# Side-chain swaps in a nanobody against a hemerythrin domain-containing protein

The target is a hemerythrin domain-containing protein. The site is a mostly helical surface where leucines and alanines lie among glutamates and an arginine.

Target sequence: MCFYCGCREIPLLRDYIAEHERVTDLGADLTKALRQDDLPTATHLLADIAAKLEDHWRGEEGGLFTAMREEDGYAEYIDKLIEEHRELRDLMATADLATNRDRELIIAAMDELTDHIAKEEDGLFPASLTALTGDQWERAMSAWQRAHGHDARSGQEHVRHGEFG

Starting nanobody (VHH): EVQLVESGGGVVQPGGSLRLSCAASGFTISDFFMSWVRQAPGKGPEWVSSISGTLGIILYADSVKGRFTISRDNSKNTLYLQMNSLRPEDTALYYCAKEAGPRRQNYDYSSQGTLVTVSS

Backbone model:
Amino acid sequence: MCFYCGCREIPLLRDYIAEHERVTDLGADLTKALRQDDLPTATHLLADIAAKLEDHWRGEEGGLFTAMREEDGYAEYIDKLIEEHRELRDLMATADLATNRDRELIIAAMDELTDHIAKEEDGLFPASLTALTGDQWERAMSAWQRAHGHDARSGQEHVRHGEFG
Amino acid sequence: EVQLVESGGGVVQPGGSLRLSCAASGFTISDFFMSWVRQAPGKGPEWVSSISGTLGIILYADSVKGRFTISRDNSKNTLYLQMNSLRPEDTALYYCAKEAGPRRQNYDYSSQGTLVTVSS
Repeated sequence: MCFYCGCREIPLLRDYIAEHERVTDLGADLTKALRQDDLPTATHLLADIAAKLEDHWRGEEGGLFTAMREEDGYAEYIDKLIEEHRELRDLMATADLATNRDRELIIAAMDELTDHIAKEEDGLFPASLTALTGDQWERAMSAWQRAHGHDARSGQEHVRHGEFG
Repeated sequence: EVQLVESGGGVVQPGGSLRLSCAASGFTISDFFMSWVRQAPGKGPEWVSSISGTLGIILYADSVKGRFTISRDNSKNTLYLQMNSLRPEDTALYYCAKEAGPRRQNYDYSSQGTLVTVSS
């Protein structure tokens, strides 16, 4: 997480960061449940995390990632981040928590999610502040709003952080 | 054409070490979940270790944890298994495999295998 770039104060980026913090907290809870052999709690948390990450990634991939991919030198970097989304999605969707191997896999995946988030917050988000135009920002914000059930052309209420949690 | 070719098997005394190699062609190993599997005489296949694609998550069967190390060299498109502190029960045909899809242990390609014999 970048403390020096002001990303937490920038619309859209602050919303992504809030989403990151929520799933990271849930990931810590999931890891705890797995280590305590609390499989009902772990199953519920895994499903909740997977659903929240799908909405989050739809907002990223349709928004900021699409805009950044257009910029010189960023296409490969963005494609790598999208592939990490795909791999994490697949691991979470296919895990059998009745097996010790898949419990260990999910614990490791939650650690990798933290590293993935750091690439976005410490690398991509600061880069986007210098690389993107105002029109690109507006399109990215509209895509995020659509991924969270809002029409960008209406004056409807803001999505609250609590609704994501 | 997808091919997996392993090498490095042989006969070793208990407590010894071997390093297995698995050279891949026709695909990039770092894009896929790759595994080492072994089959002891008269037994079914047993998963040994895996390394995931982009994320590089590493997993081991409990029976080999702390003794075996999976790795890959992307410049050589090659998967490795370093086996230390070998025991007679590690005797098996070892092969590497590429996972086909999202379900674990659903392999679409595998090597023919290299025999590891641990005997005093």

All structures here are computed rather than measured, so every effect on binding is a prediction. Numbering runs sequentially along each chain, without an antibody scheme.

Initially, binder CDR2 residues 52–55 gather around target E87. Binder F33, I57 and L59 surround target L105, and CDR3 reaches target T94 and R101.

## Step 1: S52K+T54N

If S52K+T54N is tested, it should come out far behind the starting design, which is retained. Binder S52 and the T54 backbone both hydrogen-bond to target E87, but the variant has no reliable placement. Lysine may be too long here despite its complementary charge, although neither swap is tested alone.

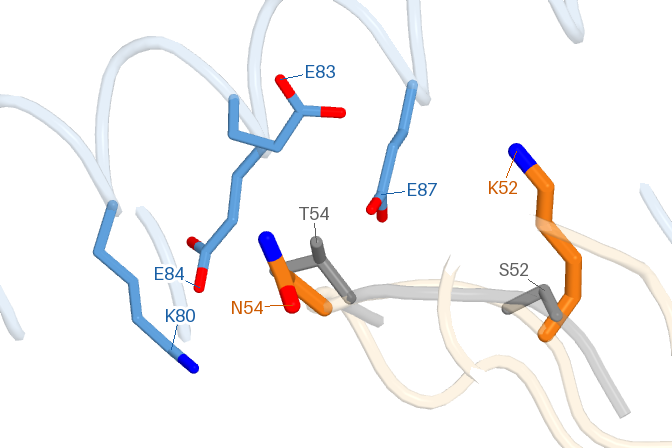
S52K+T54N near target K80, E83, E84 and E87, with old side chains gray, new ones orange and target residues blue. Only one of the repeated predictions is pictured each time, with dashes for its possible hydrogen bonds; only those that persist from model to model count as bonds in the text.

## Step 2: T54I

With T54I included, the binder is expected to outbind the starting design. Binder I54 keeps the backbone hydrogen bond to target E87 and the contacts with E83 and E84, and now also rests against K80 and E87. Isoleucine plausibly suits the hydrocarbon stems of these charged side chains. The swap is carried forward.

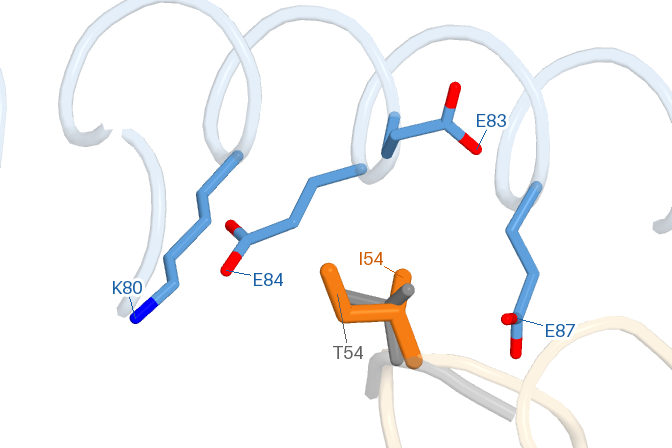
T54I beside target K80, E83, E84 and E87.

## Step 3: L59V

In this model, L59V appears to bind worse than the best design so far. Valine still meets target E104 and L105, but binder S50 loses its hydrogen bond to target R101, and binder I54 leaves target K80. The shorter side chain may shift how the nanobody sits. L59 stays.

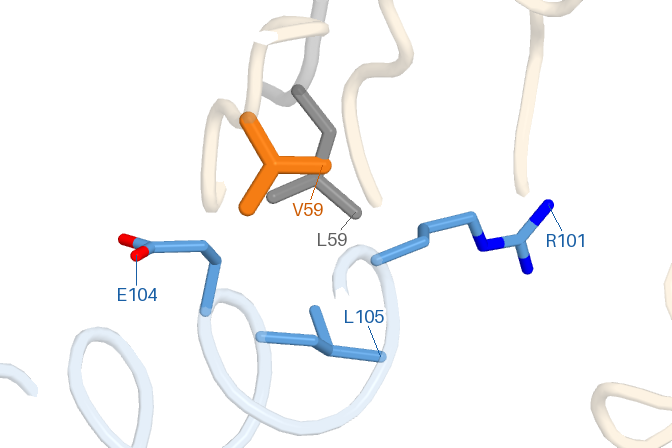
L59V with target R101, E104 and L105.

## Step 4: L55R+L59Y+R103S+R104F

Introducing L55R+L59Y+R103S+R104F is predicted to lower binding sharply, and the set is dropped. Beforehand, binder L55 nestles among target E84, E87, L88 and E112, and binder L59 meets target E104 and L105. Binder R104 hydrogen-bonds to target T94, which binder R103 only grazes. The variant gives no trustworthy complex, so the loss cannot be assigned to one swap.

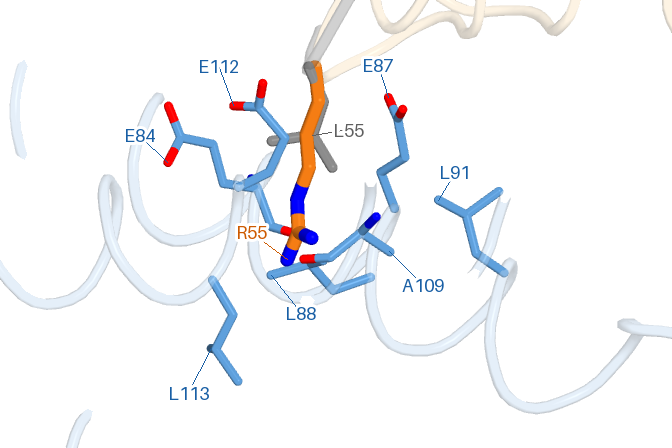
L55R laid onto the earlier design's pose, near target E84, E87, L88 and E112.

## Step 5: G53P

Engineered into the best design so far, G53P roughly preserves predicted binding. Proline has no amide hydrogen, and it trades glycine's backbone hydrogen bond to target E87 for packing against that residue. Binder P102 and R104 lose hydrogen bonds to target T94, and binder Q105 leaves target R101. The new packing or a stiffer loop may compensate. The swap is not adopted here.

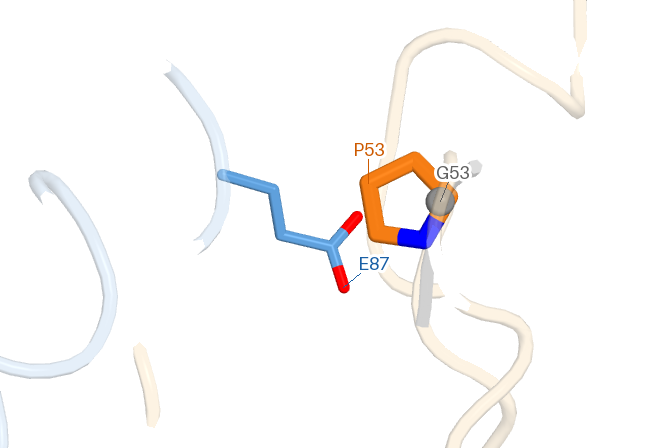
G53P next to target E87.

## Step 6: S50T+P102G

If S50T+P102G is tested, it should come out ahead of the best design so far. Binder T50 keeps serine's hydrogen bond to target R101, and binder F33 gains contact with target E87. Binder G102 gives up proline's packing and backbone hydrogen bond to target T94, suggesting that these are dispensable. Both swaps are kept, although this step cannot separate their effects.

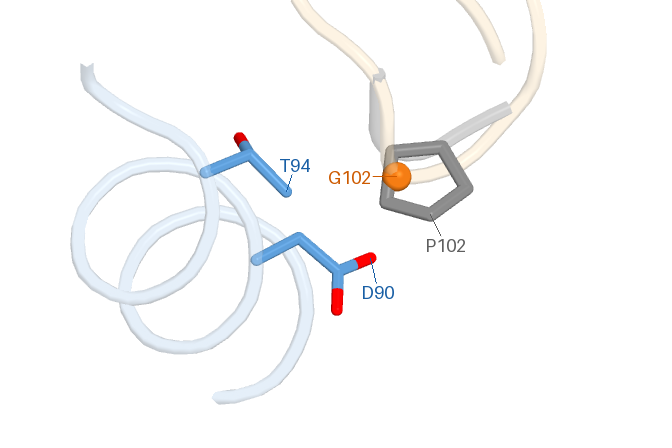
P102G near target D90 and T94.

## Step 7: F33L+L55R

With F33L+L55R included, the binder is expected to fall far short of the best design so far. Binder F33 had covered target E87, L91 and L105, and binder L55 had reached target L88; the variant cannot be placed with confidence. Arginine may suit the nearby glutamates yet fit poorly against leucine, and losing the aromatic ring could also matter. Neither swap is kept.

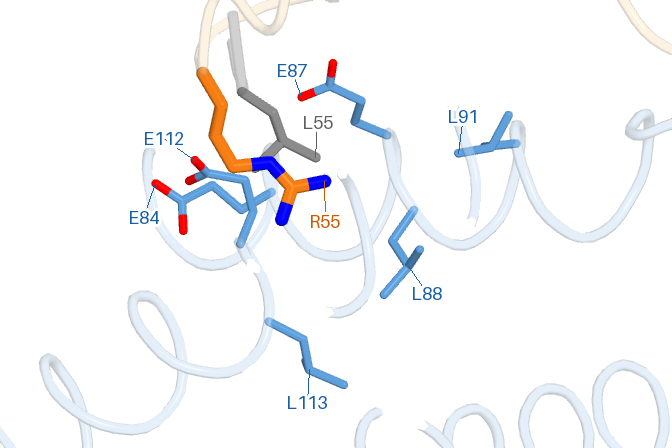
L55R among target E84, E87, L88, L91 and E112.

## Step 8: T50S

In this model, the reversion T50S appears to leave the binder worse at binding. The hydrogen bond to target R101 fades to a marginal contact, and binder F33 exchanges target E87 for R101. This isolates a benefit of threonine when G102 is present, perhaps because its methyl group steadies the local packing. T50 stays.

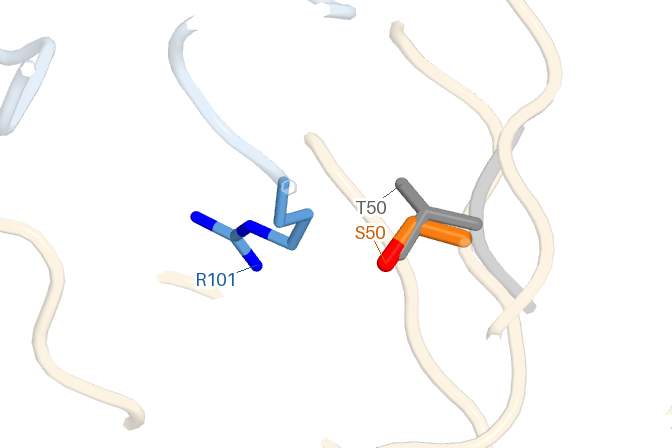
T50S beside target R101.

## Step 9: G53P+L59V+E99W+G101T

Introducing G53P+L59V+E99W+G101T is predicted to raise binding, and all four are carried forward. Binder W99 replaces a salt bridge to target R101 with packing against R101 and L105. Binder P53 leans on target E87, V59 retains target E104 and L105, and binder T101, like the glycine, makes no lasting contact.

Elsewhere, binder Y107 gains a hydrogen bond to target R101 and binder W47 reaches target E104. Binder F33 and I57 release target L105, and binder I54 releases target K80. Since G53P alone was neutral and L59V unfavorable, the broad tryptophan ring is a plausible contributor, but no variant isolates it.

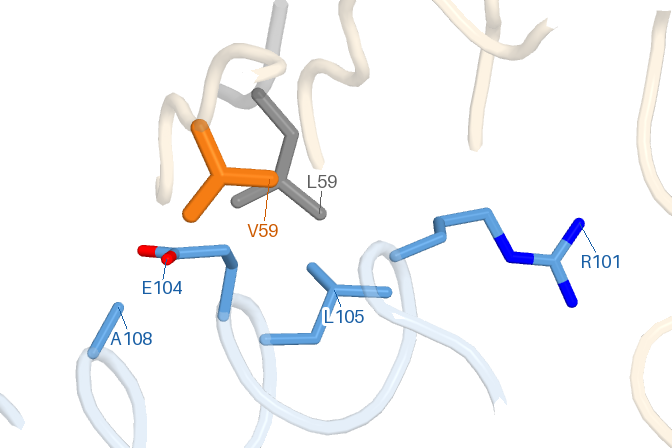
L59V with target R101, E104, L105 and A108.

## Step 10: L55H

Engineered into the best design so far, L55H greatly loosens predicted binding and is discarded. Leucine had contacted target E84, E87, L88 and E112, with a backbone hydrogen bond to E87; with histidine, no dependable binding mode emerges. This single swap suggests that the niche prefers an aliphatic side chain despite its acidic rim.

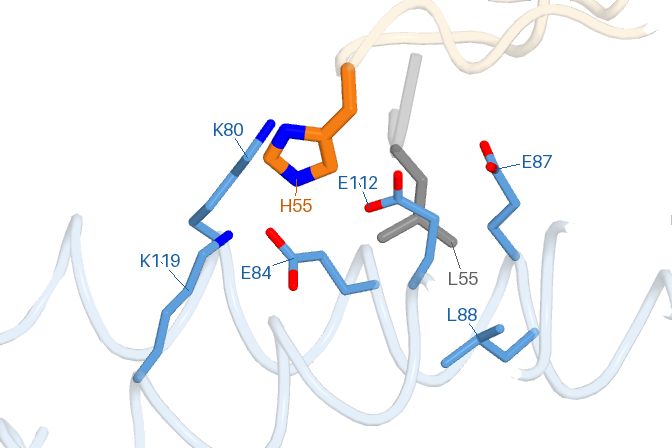
L55H laid onto the earlier design's pose, near target E84, E87, L88 and E112.

## Step 11: F33I+P53Q

If F33I+P53Q is tested, it should finish behind the best design so far. Binder F33 had pressed against target E87 and L91, whereas I33 only brushes L91. Binder Q53 adds a backbone hydrogen bond to target E87 and binder I54 regains target K80, so the lost ring seems the likelier cause. The pair is dropped.

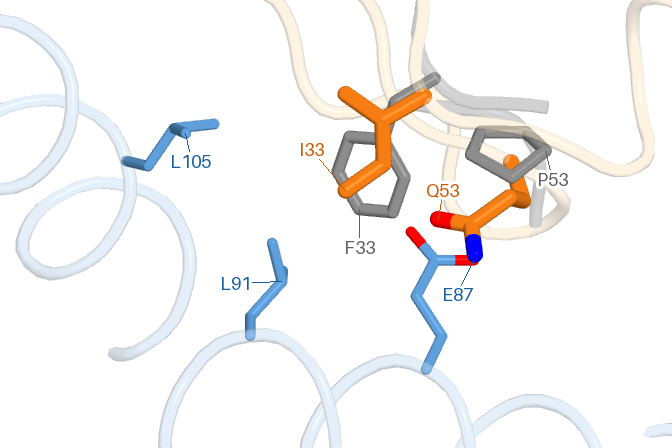
F33I+P53Q with target E87, L91 and L105.

## Step 12: F33V+P53Q+I54F+L55D

With F33V+P53Q+I54F+L55D included, the binder is expected to trail the best design so far by a wide margin. All four original residues touch target E87, and the variant has no credible docked position. Aspartate at binder position 55 would probably be repelled by the surrounding glutamates, though the other swaps may contribute. None is kept.

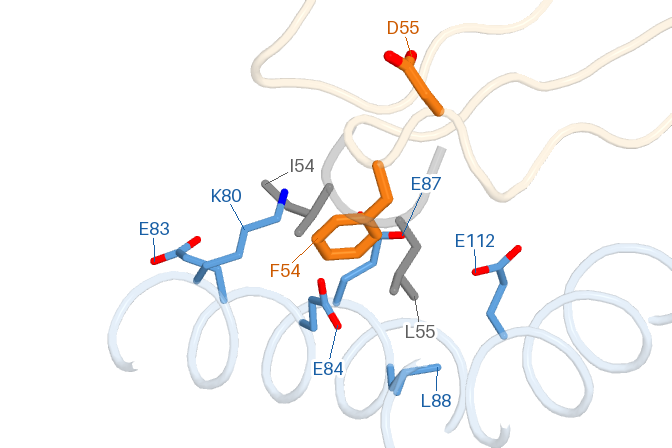
I54F+L55D laid onto the earlier design's pose, near target E83, E84, E87, L88 and E112.

## Step 13: S52F

In this model, S52F appears to leave the binder far worse at binding, so S52 stays. Phenylalanine cannot supply serine's side-chain hydrogen bond to target E87, and the complex becomes uncertain. Together with the earlier lysine variant, this suggests a need for a small hydrogen-bond donor.

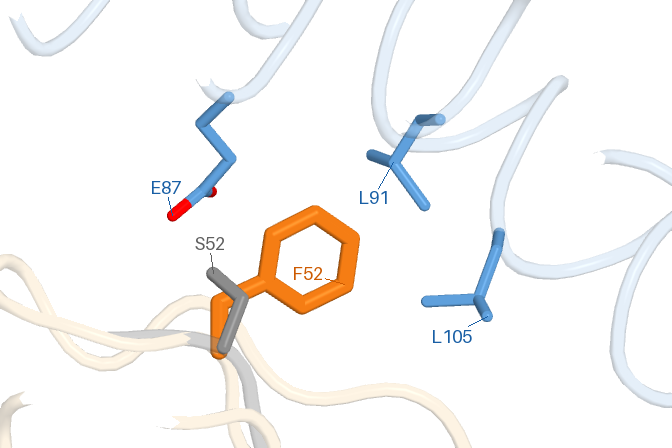
S52F laid onto the earlier design's pose, near target E87, L91 and L105.

## Step 14: I54W+W99K

Introducing I54W+W99K is predicted to lower binding greatly, and both are rejected. Binder W54 keeps target E83, E84 and the backbone hydrogen bond to E87, but no longer packs against E87. Binder K99 leaves target R101 and L105 for a salt bridge with D90 and a hydrogen bond to T94. The salt bridge from binder K65 to target E104 also disappears. The new polar contacts apparently cannot repay these losses.

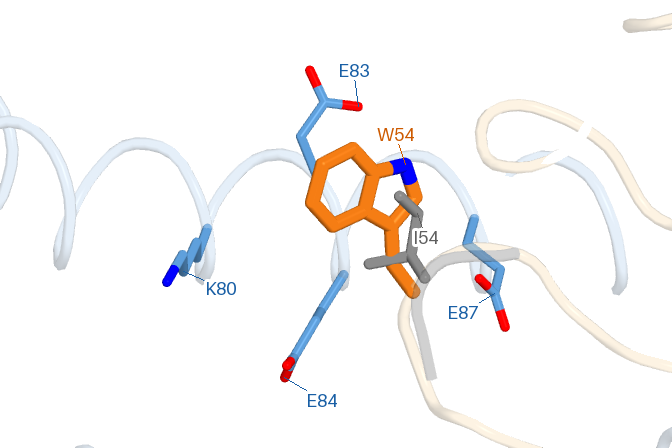
I54W beside target K80, E83, E84 and E87.

## Step 15: F33R+S52N+G56H+Y107Q

Engineered into the best design so far, F33R+S52N+G56H+Y107Q severely weakens predicted binding and is not kept. The swaps replace the binder's F33 ring, its S52 and Y107 hydrogen-bonding groups for target E87 and R101, and a glycine that skims E87. With no convincing complex to inspect, their separate effects remain unknown.

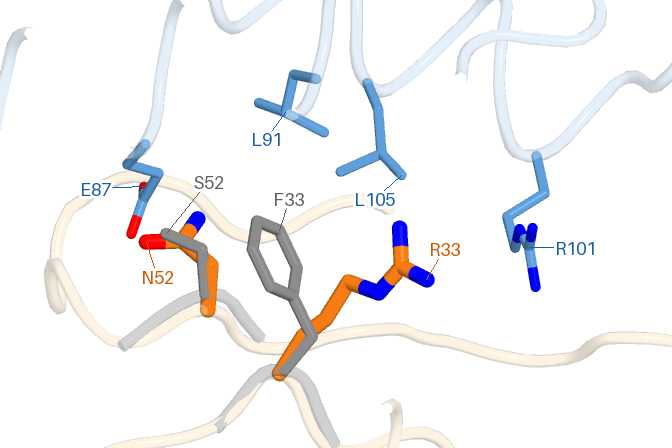
F33R+S52N laid onto the earlier design's pose, near target E87, L91, R101 and L105.

## Final design: S50T+G53P+T54I+L59V+E99W+G101T+P102G

The best design overall comes from step 9. It is predicted to bind far better than the start, and its interface is modeled with confidence.

Final sequence: EVQLVESGGGVVQPGGSLRLSCAASGFTISDFFMSWVRQAPGKGPEWVSTISPILGIIVYADSVKGRFTISRDNSKNTLYLQMNSLRPEDTALYYCAKWATGRRQNYDYSSQGTLVTVSS

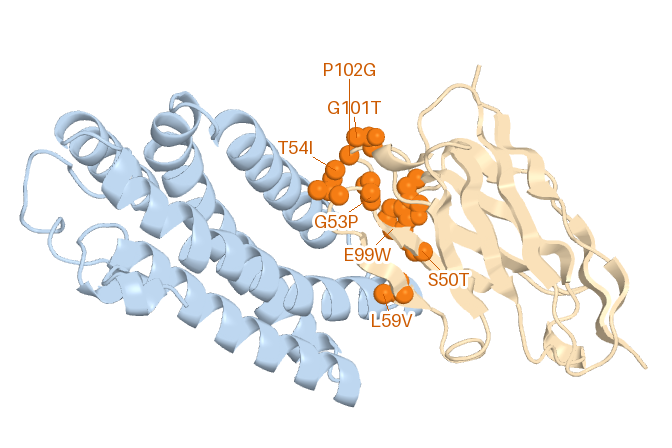
The final complex, with the target pale blue, the binder pale orange and side chains that differ from the start as orange spheres.

## What this target wants from a binder

The predictions favor hydrogen bonds to target E87 set within nonpolar packing. On the binder, this means a small hydroxyl at 52, isoleucine at 54 along the glutamate stems, leucine at 55 reaching target L88, and probably an aromatic ring at 33 over target L91.

Around target R101 and L105, they favor binder T50, which contacts L105 in the final complex, and the combination containing W99. Binder Y107 hydrogen-bonds to target R101, and binder K65 pairs with target E104. Binder P53, V59, T101 and G102 are accommodated, without evidence that each helps alone.

The predictions argue against bulk at binder position 52, polar or charged residues at 55, and replacing the rings at 33 or 99, although those rings were only removed alongside other swaps. The site's acidity is a poor guide: every variant that introduces lysine or arginine, always in combination, is predicted to bind far worse.